# Fitting a nanobody to the helical face of NinB

The surface in question is a mostly helical patch on NinB, a recombination protein from Roseobacteraceae. It mixes small and aromatic hydrophobic side chains with an arginine, and a loop carrying charged residues runs beside it. The binder covering it is a nanobody. All structures and binding outcomes here are inferred by computation, not measured.

Target sequence: MPAIVRITDEATRARAKHWVNIAEPGVTVTFRKPSRTDDQNSKLWAMIGDIRKQKEKHGKDMAADVWKAVFMRACEHEVAFATGLDGEPFPIGFRSSQLSVSQMADLITFIIQWGDEVGIEWSKEAKA

Starting nanobody: EVQLVESGGGLVQAGGSLRLSCVASGINSNLNFMAWYRQPPGNERDWVATIVGSGTYYADSVKGRFTVSRDNAKNTLYLQMNSLEPEDTATYYCWDLLRNIWGQGTLVTVSS

In silico complex, binder last:
């Protein structure tokens, strides 16, 4: 998988410089502005992290990718019922990086609503 | 108001098998987002297995030995436990993930 660093402070800038310094000859380095899907994906994992830390509400040890699978399936099901029309279908065997901006927004909204209902306390990273 | 009631627990010898049931009552709902957890004596509740639609997921400690399934006609979630070990001794709980509802638990004791 490609290495990805989002430069947000001096520490992440230093990390990016380090990766360039140790890169093998022939490696391609790509600079791009952050996309909405990058931001949404970071928020998704922050929310799952918050849920996993609050073990009294859901137990412990359920893996982060299992939580993601639960929420992606639940959101897909809920969107189909709510609209009466299929929205953009979620990919089979899916990774959150393969979701459209609209699909990610629906997923994030679903998780926030569920978490608020069950009393999850969201971190700054999840609120960003 | 959904309630979950586990059953099927008991005493079994190591190497044996047991099938747990979790019956949902109240609202007629699908059991598409369900999990099994267990609490060993004197310990925290540990994840065992999750069923999401047709997908099943297992903790490493039970893979290949335990199978989660459901029968929507009976509003029942199952956990088939094979090749039981003394370390599987615990109170087993079913959990409705989306409604955040837990059952009362059923005790499984595995003797050596």

Numbering runs sequentially along each chain, without an antibody scheme. Every change is in the nanobody, and each mutant is compared with the template, meaning the best design so far.

Initially, the nanobody's first two binding loops, CDR1 and CDR2, lie along the NinB helix between Val66 and Ala74. The third, CDR3, reaches NinB Trp114. The framework contributes too, with Glu44 and Asp46 forming salt bridges to target lysines.

## CDR3 against NinB Trp114

What do L97P and L98G do in CDR3? The mutant ranks worse. In the template, Leu97 rests on NinB Met62 and Val70, Leu98 touches NinB Ala74, and both make backbone hydrogen bonds to NinB Trp114. The mutant cannot be placed reliably. Proline restricts the backbone and glycine removes a side chain, so both loop shape and packing may suffer.

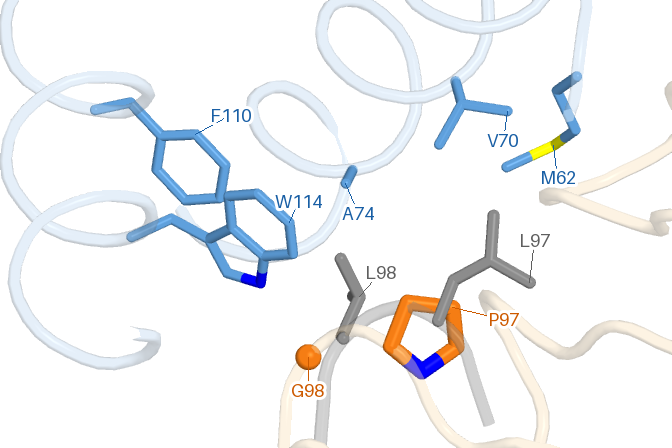
L97P and L98G, with old side chains in gray, new ones in orange, and NinB Met62, Val70, Ala74 and Trp114 in blue. Only one of the repeated predictions is pictured each time, with dashes for its possible hydrogen bonds; the discussion ignores those that don't recur across predictions.

How about Y57F in CDR2 with L98I? Predicted affinity decreases sharply. Tyr57, which lies against NinB Val66 and Ala69, loses only its hydroxyl, while isoleucine moves the branch of residue 98 closer to the backbone. With no dependable pose for the mutant, contacts do not explain why such mild changes cost so much.

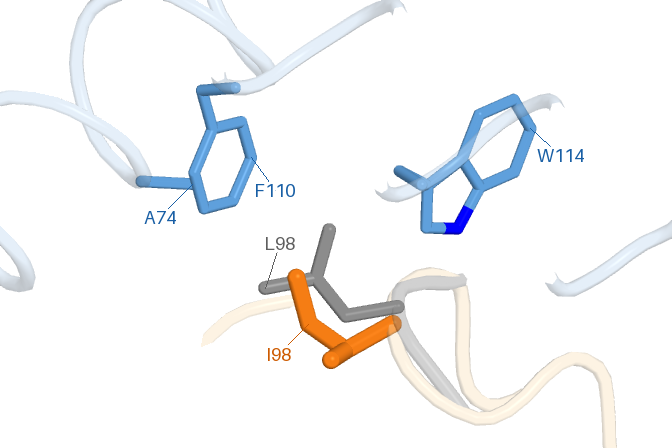
L98I, overlaid on the template's pose, beside NinB Ala74, Phe110 and Trp114.

What happens when N30S in CDR1 accompanies L97F? The mutant underperforms badly in silico. Asn30 has no consistent target contact, whereas the change at 97 swaps the leucine on NinB Met62 and Val70 for a larger aromatic ring. The resulting pose is uncertain, and the loss cannot be assigned to either change alone.

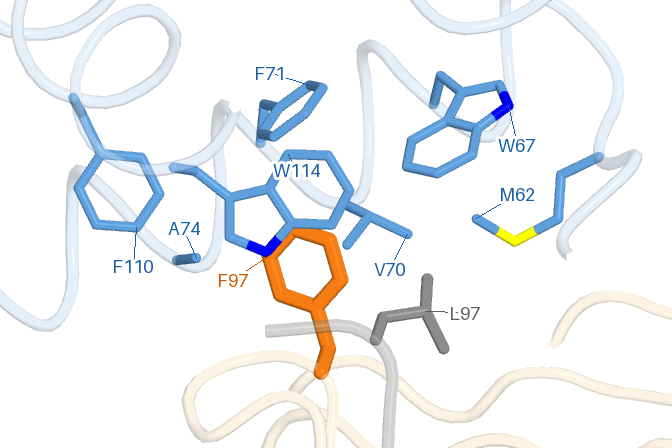
L97F among NinB Met62, Trp67, Val70, Phe71 and Trp114.

And L97T with N100R, both in CDR3? This pair ranks far worse. Threonine puts a short, polar side chain where leucine meets a hydrophobic surface, and arginine adds length and charge where Asn100 touches NinB Val118. Either could be a mismatch, though the new contacts are unresolved. The starting design remains the template.

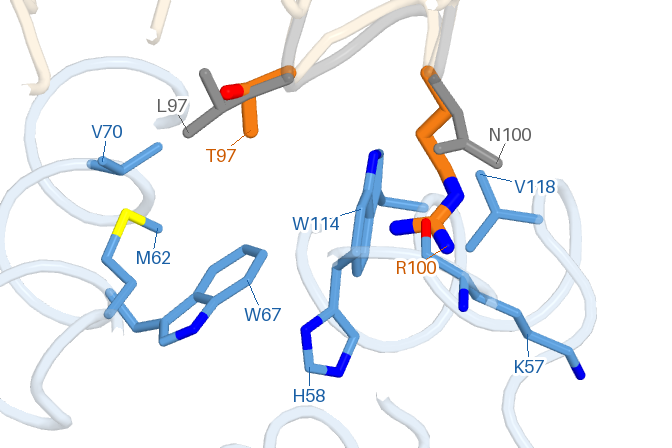
L97T and N100R, overlaid on the template's pose, with NinB Lys57, Met62, Val70 and Val118.

## The CDR1 and CDR2 side

What follows from F33I in CDR1 and G55K in CDR2? Predicted affinity increases, and this mutant becomes the template. Phe33 lies against NinB Arg73 and Ala74; Ile33 keeps those contacts and adds NinB Val70. Elsewhere, Asn32 gains a hydrogen bond to NinB Arg73, Leu97 settles against NinB Trp114, and Asp46 packs against NinB Lys60.

Residue 55 makes no lasting contact before or after. A better fit of isoleucine against the helix is therefore a plausible explanation, although an indirect effect of the lysine cannot be excluded.

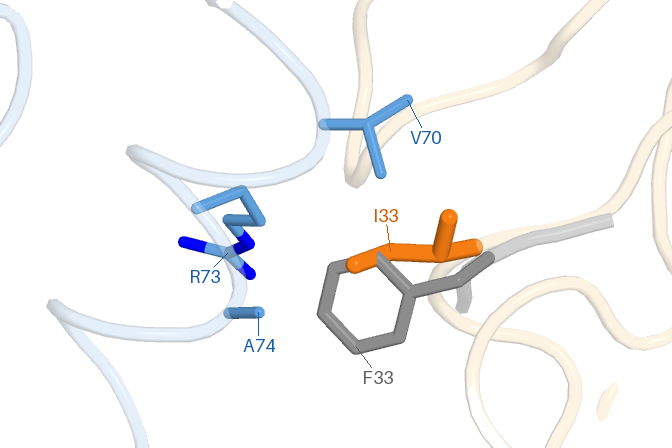
F33I beside NinB Val70, Arg73 and Ala74.

How does this template take T50S in CDR2 and N100K in CDR3? The mutant ranks far worse. Serine lacks the methyl group of Thr50, which sits on NinB Met62 and Val66, and lysine brings a charge to the position beside NinB Val118. Lost packing or misplaced charge could be responsible, but no trustworthy pose emerges.

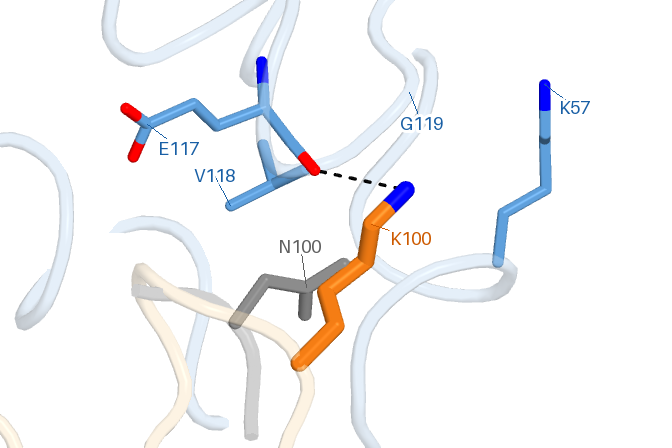
N100K with NinB Lys57, Glu117, Val118 and Gly119.

What about I33H together with L98M? Predicted affinity decreases steeply. Histidine puts a polar ring where Ile33 covers NinB Val70, Arg73 and Ala74. Flexible methionine replaces Leu98, which in this template touches NinB Phe110 as well as Ala74. Both could loosen the fit, although the mutant's placement is unclear.

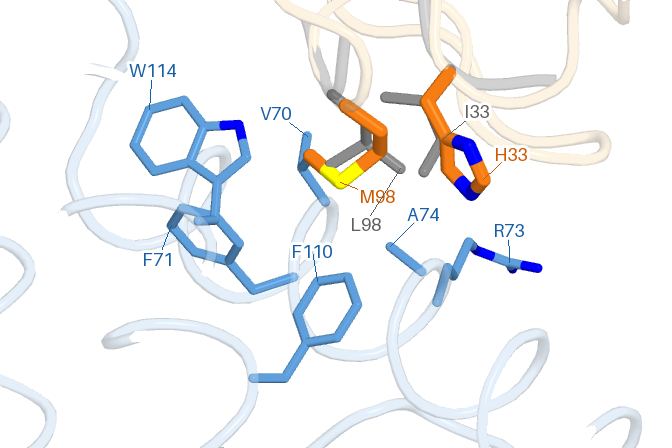
I33H and L98M near NinB Val70, Arg73, Ala74 and Phe110.

Where do G53R in CDR2 and L98V leave the design? It heavily underperforms the template in silico. Gly53 only grazes NinB Arg73, so an arginine there risks charge repulsion, while valine may be too short to replace leucine against NinB Ala74 and Phe110. Both ideas rest on the old contacts, since the new pose is unreliable.

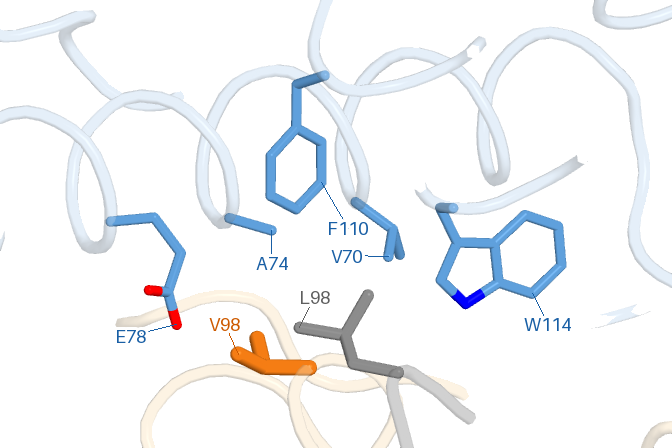
L98V with NinB Val70, Ala74, Phe110 and Trp114.

## The hydrophobic patch beneath CDR3

What is the effect of two aspartates, L97D and N100D? Predicted affinity decreases greatly. Leu97 is nestled among NinB Met62, Trp67, Val70 and Trp114, and Asn100 adjoins NinB Val118. No clear binding mode is found for the mutant. Carboxylates are costly to pull out of water, which probably makes them poor partners for these nonpolar residues.

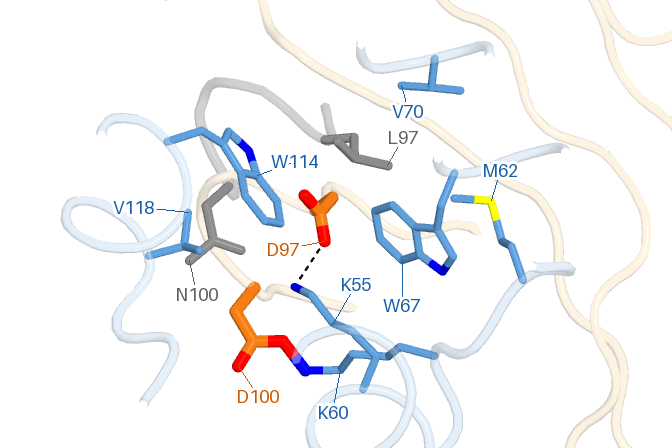
L97D and N100D with NinB Met62, Trp67, Val70, Trp114 and Val118.

How do Y57R and L97V fare? They rank far worse, and their contacts cannot be established. Arginine replaces an aromatic ring on NinB Val66 and Ala69 with a charged chain. Valine keeps position 97 hydrophobic but shortens it, perhaps leaving a gap beside NinB Trp67 and Trp114.

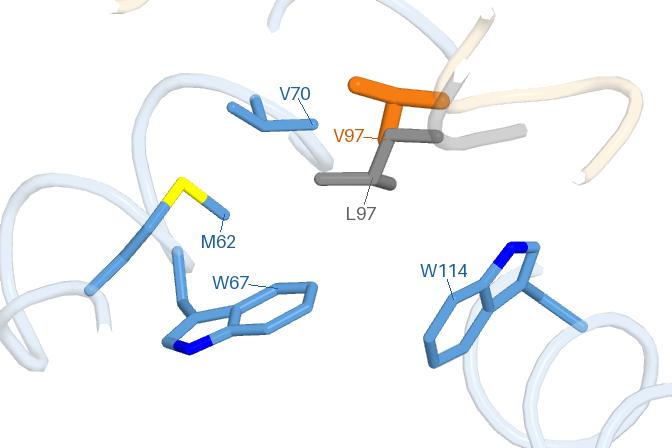
L97V among NinB Met62, Trp67, Val70 and Trp114.

What if L98F is paired with N100S? The mutant underperforms by a wide margin in silico. Phenylalanine adds bulk where Leu98 meets NinB Ala74 and Phe110, while serine shortens the side chain facing NinB Val118. Crowding and lost contact are both possible, but the modelled complex is too uncertain to distinguish them.

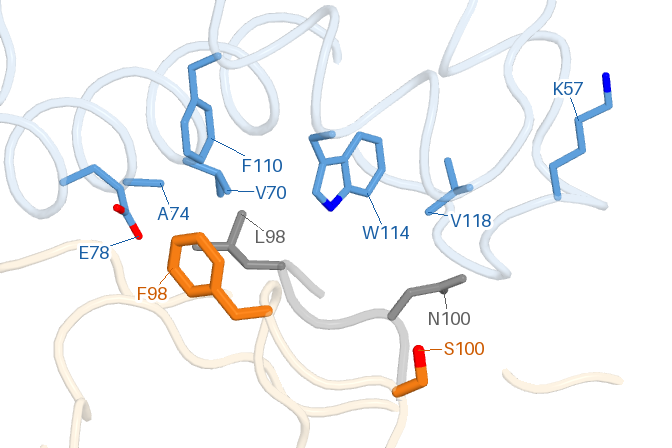
L98F and N100S near NinB Ala74, Phe110, Trp114 and Val118.

## Around NinB Arg73

How do G53R and L98M behave in combination? The mutant ranks far worse. Met98 touches NinB Phe71 as well as Ala74 and Phe110, but lacks the leucine's backbone hydrogen bond to NinB Trp114. Arg53 presses against NinB Arg73, which glycine only brushes, and Asn32 loses its hydrogen bond to that residue.

The nanobody's Trp95 does gain contact with NinB Trp114. Even so, neighbouring positive charges and lost hydrogen bonds appear to outweigh the extra packing.

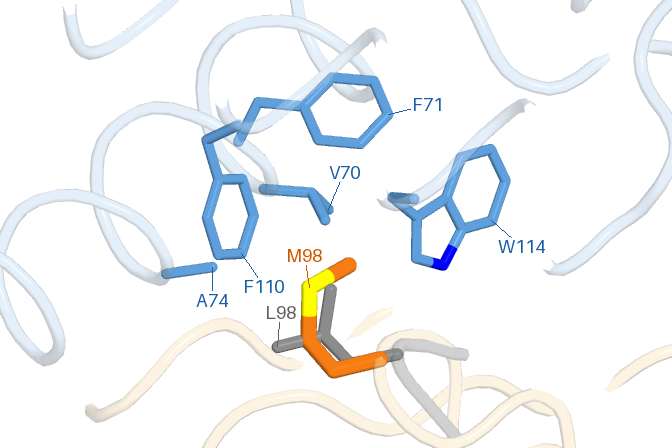
L98M beside NinB Phe71, Ala74, Phe110 and Trp114.

What comes of N32L and I33V, adjacent in CDR1? There is a large decrease in predicted affinity. Leucine replaces the asparagine that hydrogen-bonds to NinB Arg73, and valine trims the side chain lying on NinB Val70, Arg73 and Ala74. The loop may fit the helix less well, but without a credible pose the cause stays open.

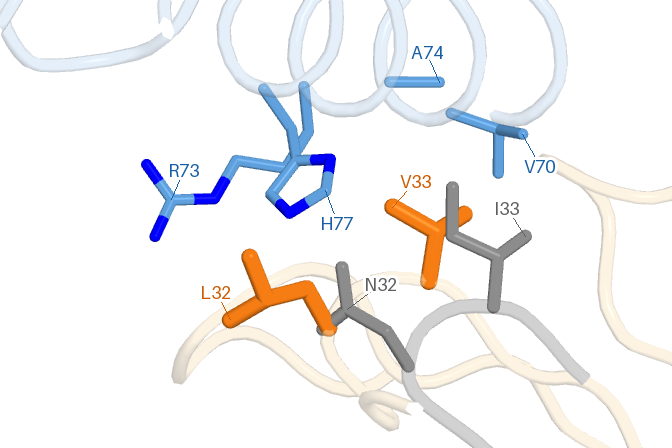
N32L and I33V with NinB Val70, Arg73, Ala74 and His77.

And G53D alongside L97F? This mutant outperforms the template in silico and replaces it. Where glycine hardly reaches NinB Arg73, Asp53 packs against it and forms a salt bridge. Phe97 keeps the leucine's contacts with NinB Val70 and Trp114, and trades Met62 and Trp67 for Phe71 and Ala74.

The pose shifts as well. Leu98 meets NinB His77, Trp95 meets NinB Lys60, Asn32 exchanges its hydrogen bond to NinB Arg73 for packing, and some framework contact with the target's loop is lost. Since L97F ranks far worse with N30S in the starting design, its value may depend on Ile33, Asp53 or the shifted pose.

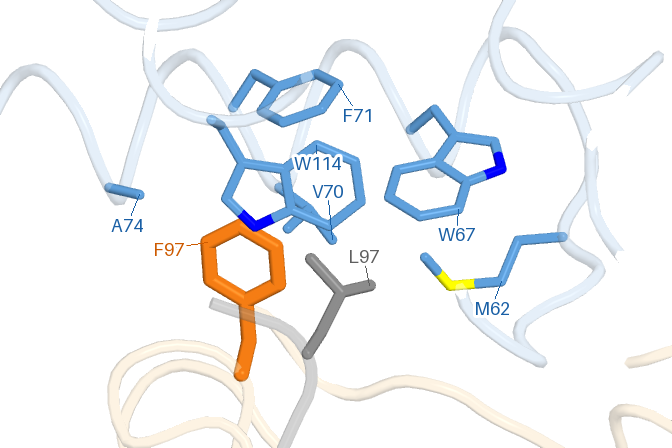
L97F with NinB Met62, Trp67, Val70, Phe71, Ala74 and Trp114.

What do N32P in CDR1 and W95Q in CDR3 bring? The mutant ranks better, and both changes carry forward. Pro32 rests on NinB Arg73 as asparagine does, while Gln95 only skims NinB Lys60, against which tryptophan packs. In the framework, Glu44 gains a salt bridge to NinB Lys55 and Trp47 a backbone hydrogen bond to NinB Asp61.

Against that, Asp46 approaches the like charge of NinB Asp61, Thr50 leaves NinB Met62, and Val52 leaves NinB Val70. The local contacts do not explain the gain. Proline may steady CDR1, or the smaller glutamine may let the framework settle differently.

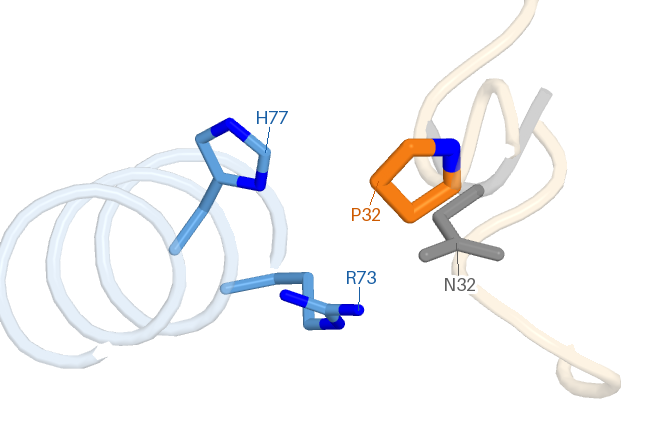
N32P beside NinB Arg73 and His77.

What happens with I33N and D53G? Predicted affinity decreases sharply, and the pose becomes uncertain. Asparagine makes the position against NinB Val70, Arg73 and Ala74 polar, while glycine removes the carboxylate paired with that arginine. The mutant probably gives up both hydrophobic packing and charge attraction.

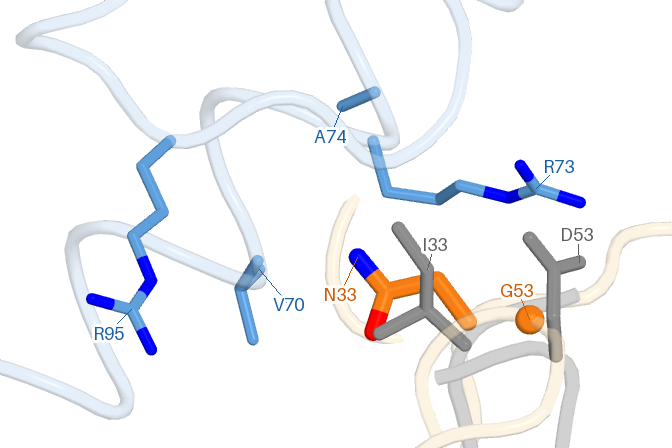
I33N and D53G with NinB Val70, Arg73, Ala74 and Arg95.

How does I33V do with L98P? The pair ranks far worse, so the template stays. Val33 touches the same target residues as isoleucine, and Pro98 keeps NinB Ala74 while exchanging His77 for Phe110. The pose shifts, bringing CDR1 to NinB His77 and letting Tyr37 hydrogen-bond to the backbone of NinB His58. However, Glu44 loses its salt bridge and Trp47 its backbone hydrogen bond, which may outweigh those gains.

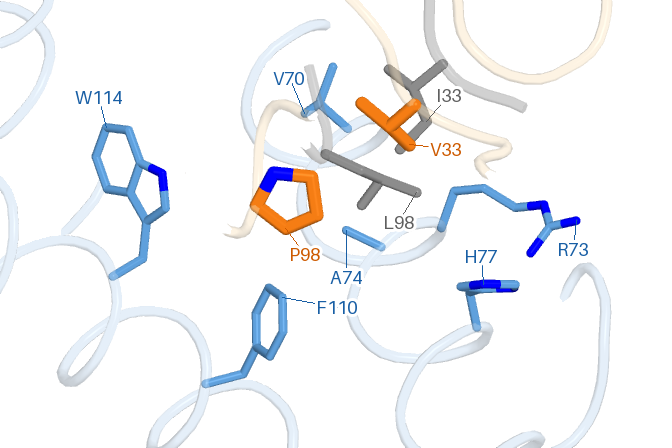
I33V and L98P near NinB Val70, Arg73, Ala74, His77 and Phe110.

## The interface as a whole

The best design carries N32P, F33I, G53D, G55K, W95Q and L97F. It ranks far better than the start, and its interface is predicted with confidence.

Final nanobody: EVQLVESGGGLVQAGGSLRLSCVASGINSNLPIMAWYRQPPGNERDWVATIVDSKTYYADSVKGRFTVSRDNAKNTLYLQMNSLEPEDTATYYCQDFLRNIWGQGTLVTVSS

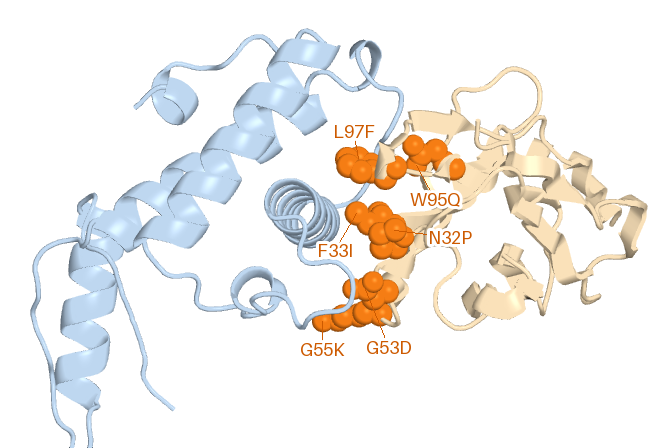
The final complex, with NinB in pale blue, the nanobody in pale orange, and side chains that differ from the start as orange spheres.

Because the changes come in pairs, preferences at single positions are inferences. The predictions favor hydrophobic side chains of the proper shape over NinB Val70 and Ala74: isoleucine at nanobody position 33, leucine at 98, and, alongside Asp53, phenylalanine at 97 reaching the target's Trp67, Phe71 and Trp114. At NinB Arg73, they favor an acidic residue at 53, with Pro32 packed nearby. The nanobody's Trp47, Thr50 and Tyr57 cover NinB Val66, while Glu44 pairs with NinB Lys55 and Asn100 hydrogen-bonds to NinB Lys60.

The predictions disfavor positive charge at 53 and smaller or polar side chains at 33 and 97. They also favor leaving Leu98 and Asn100 alone, since every mutant that replaces either ranks worse, even when the chemistry is similar.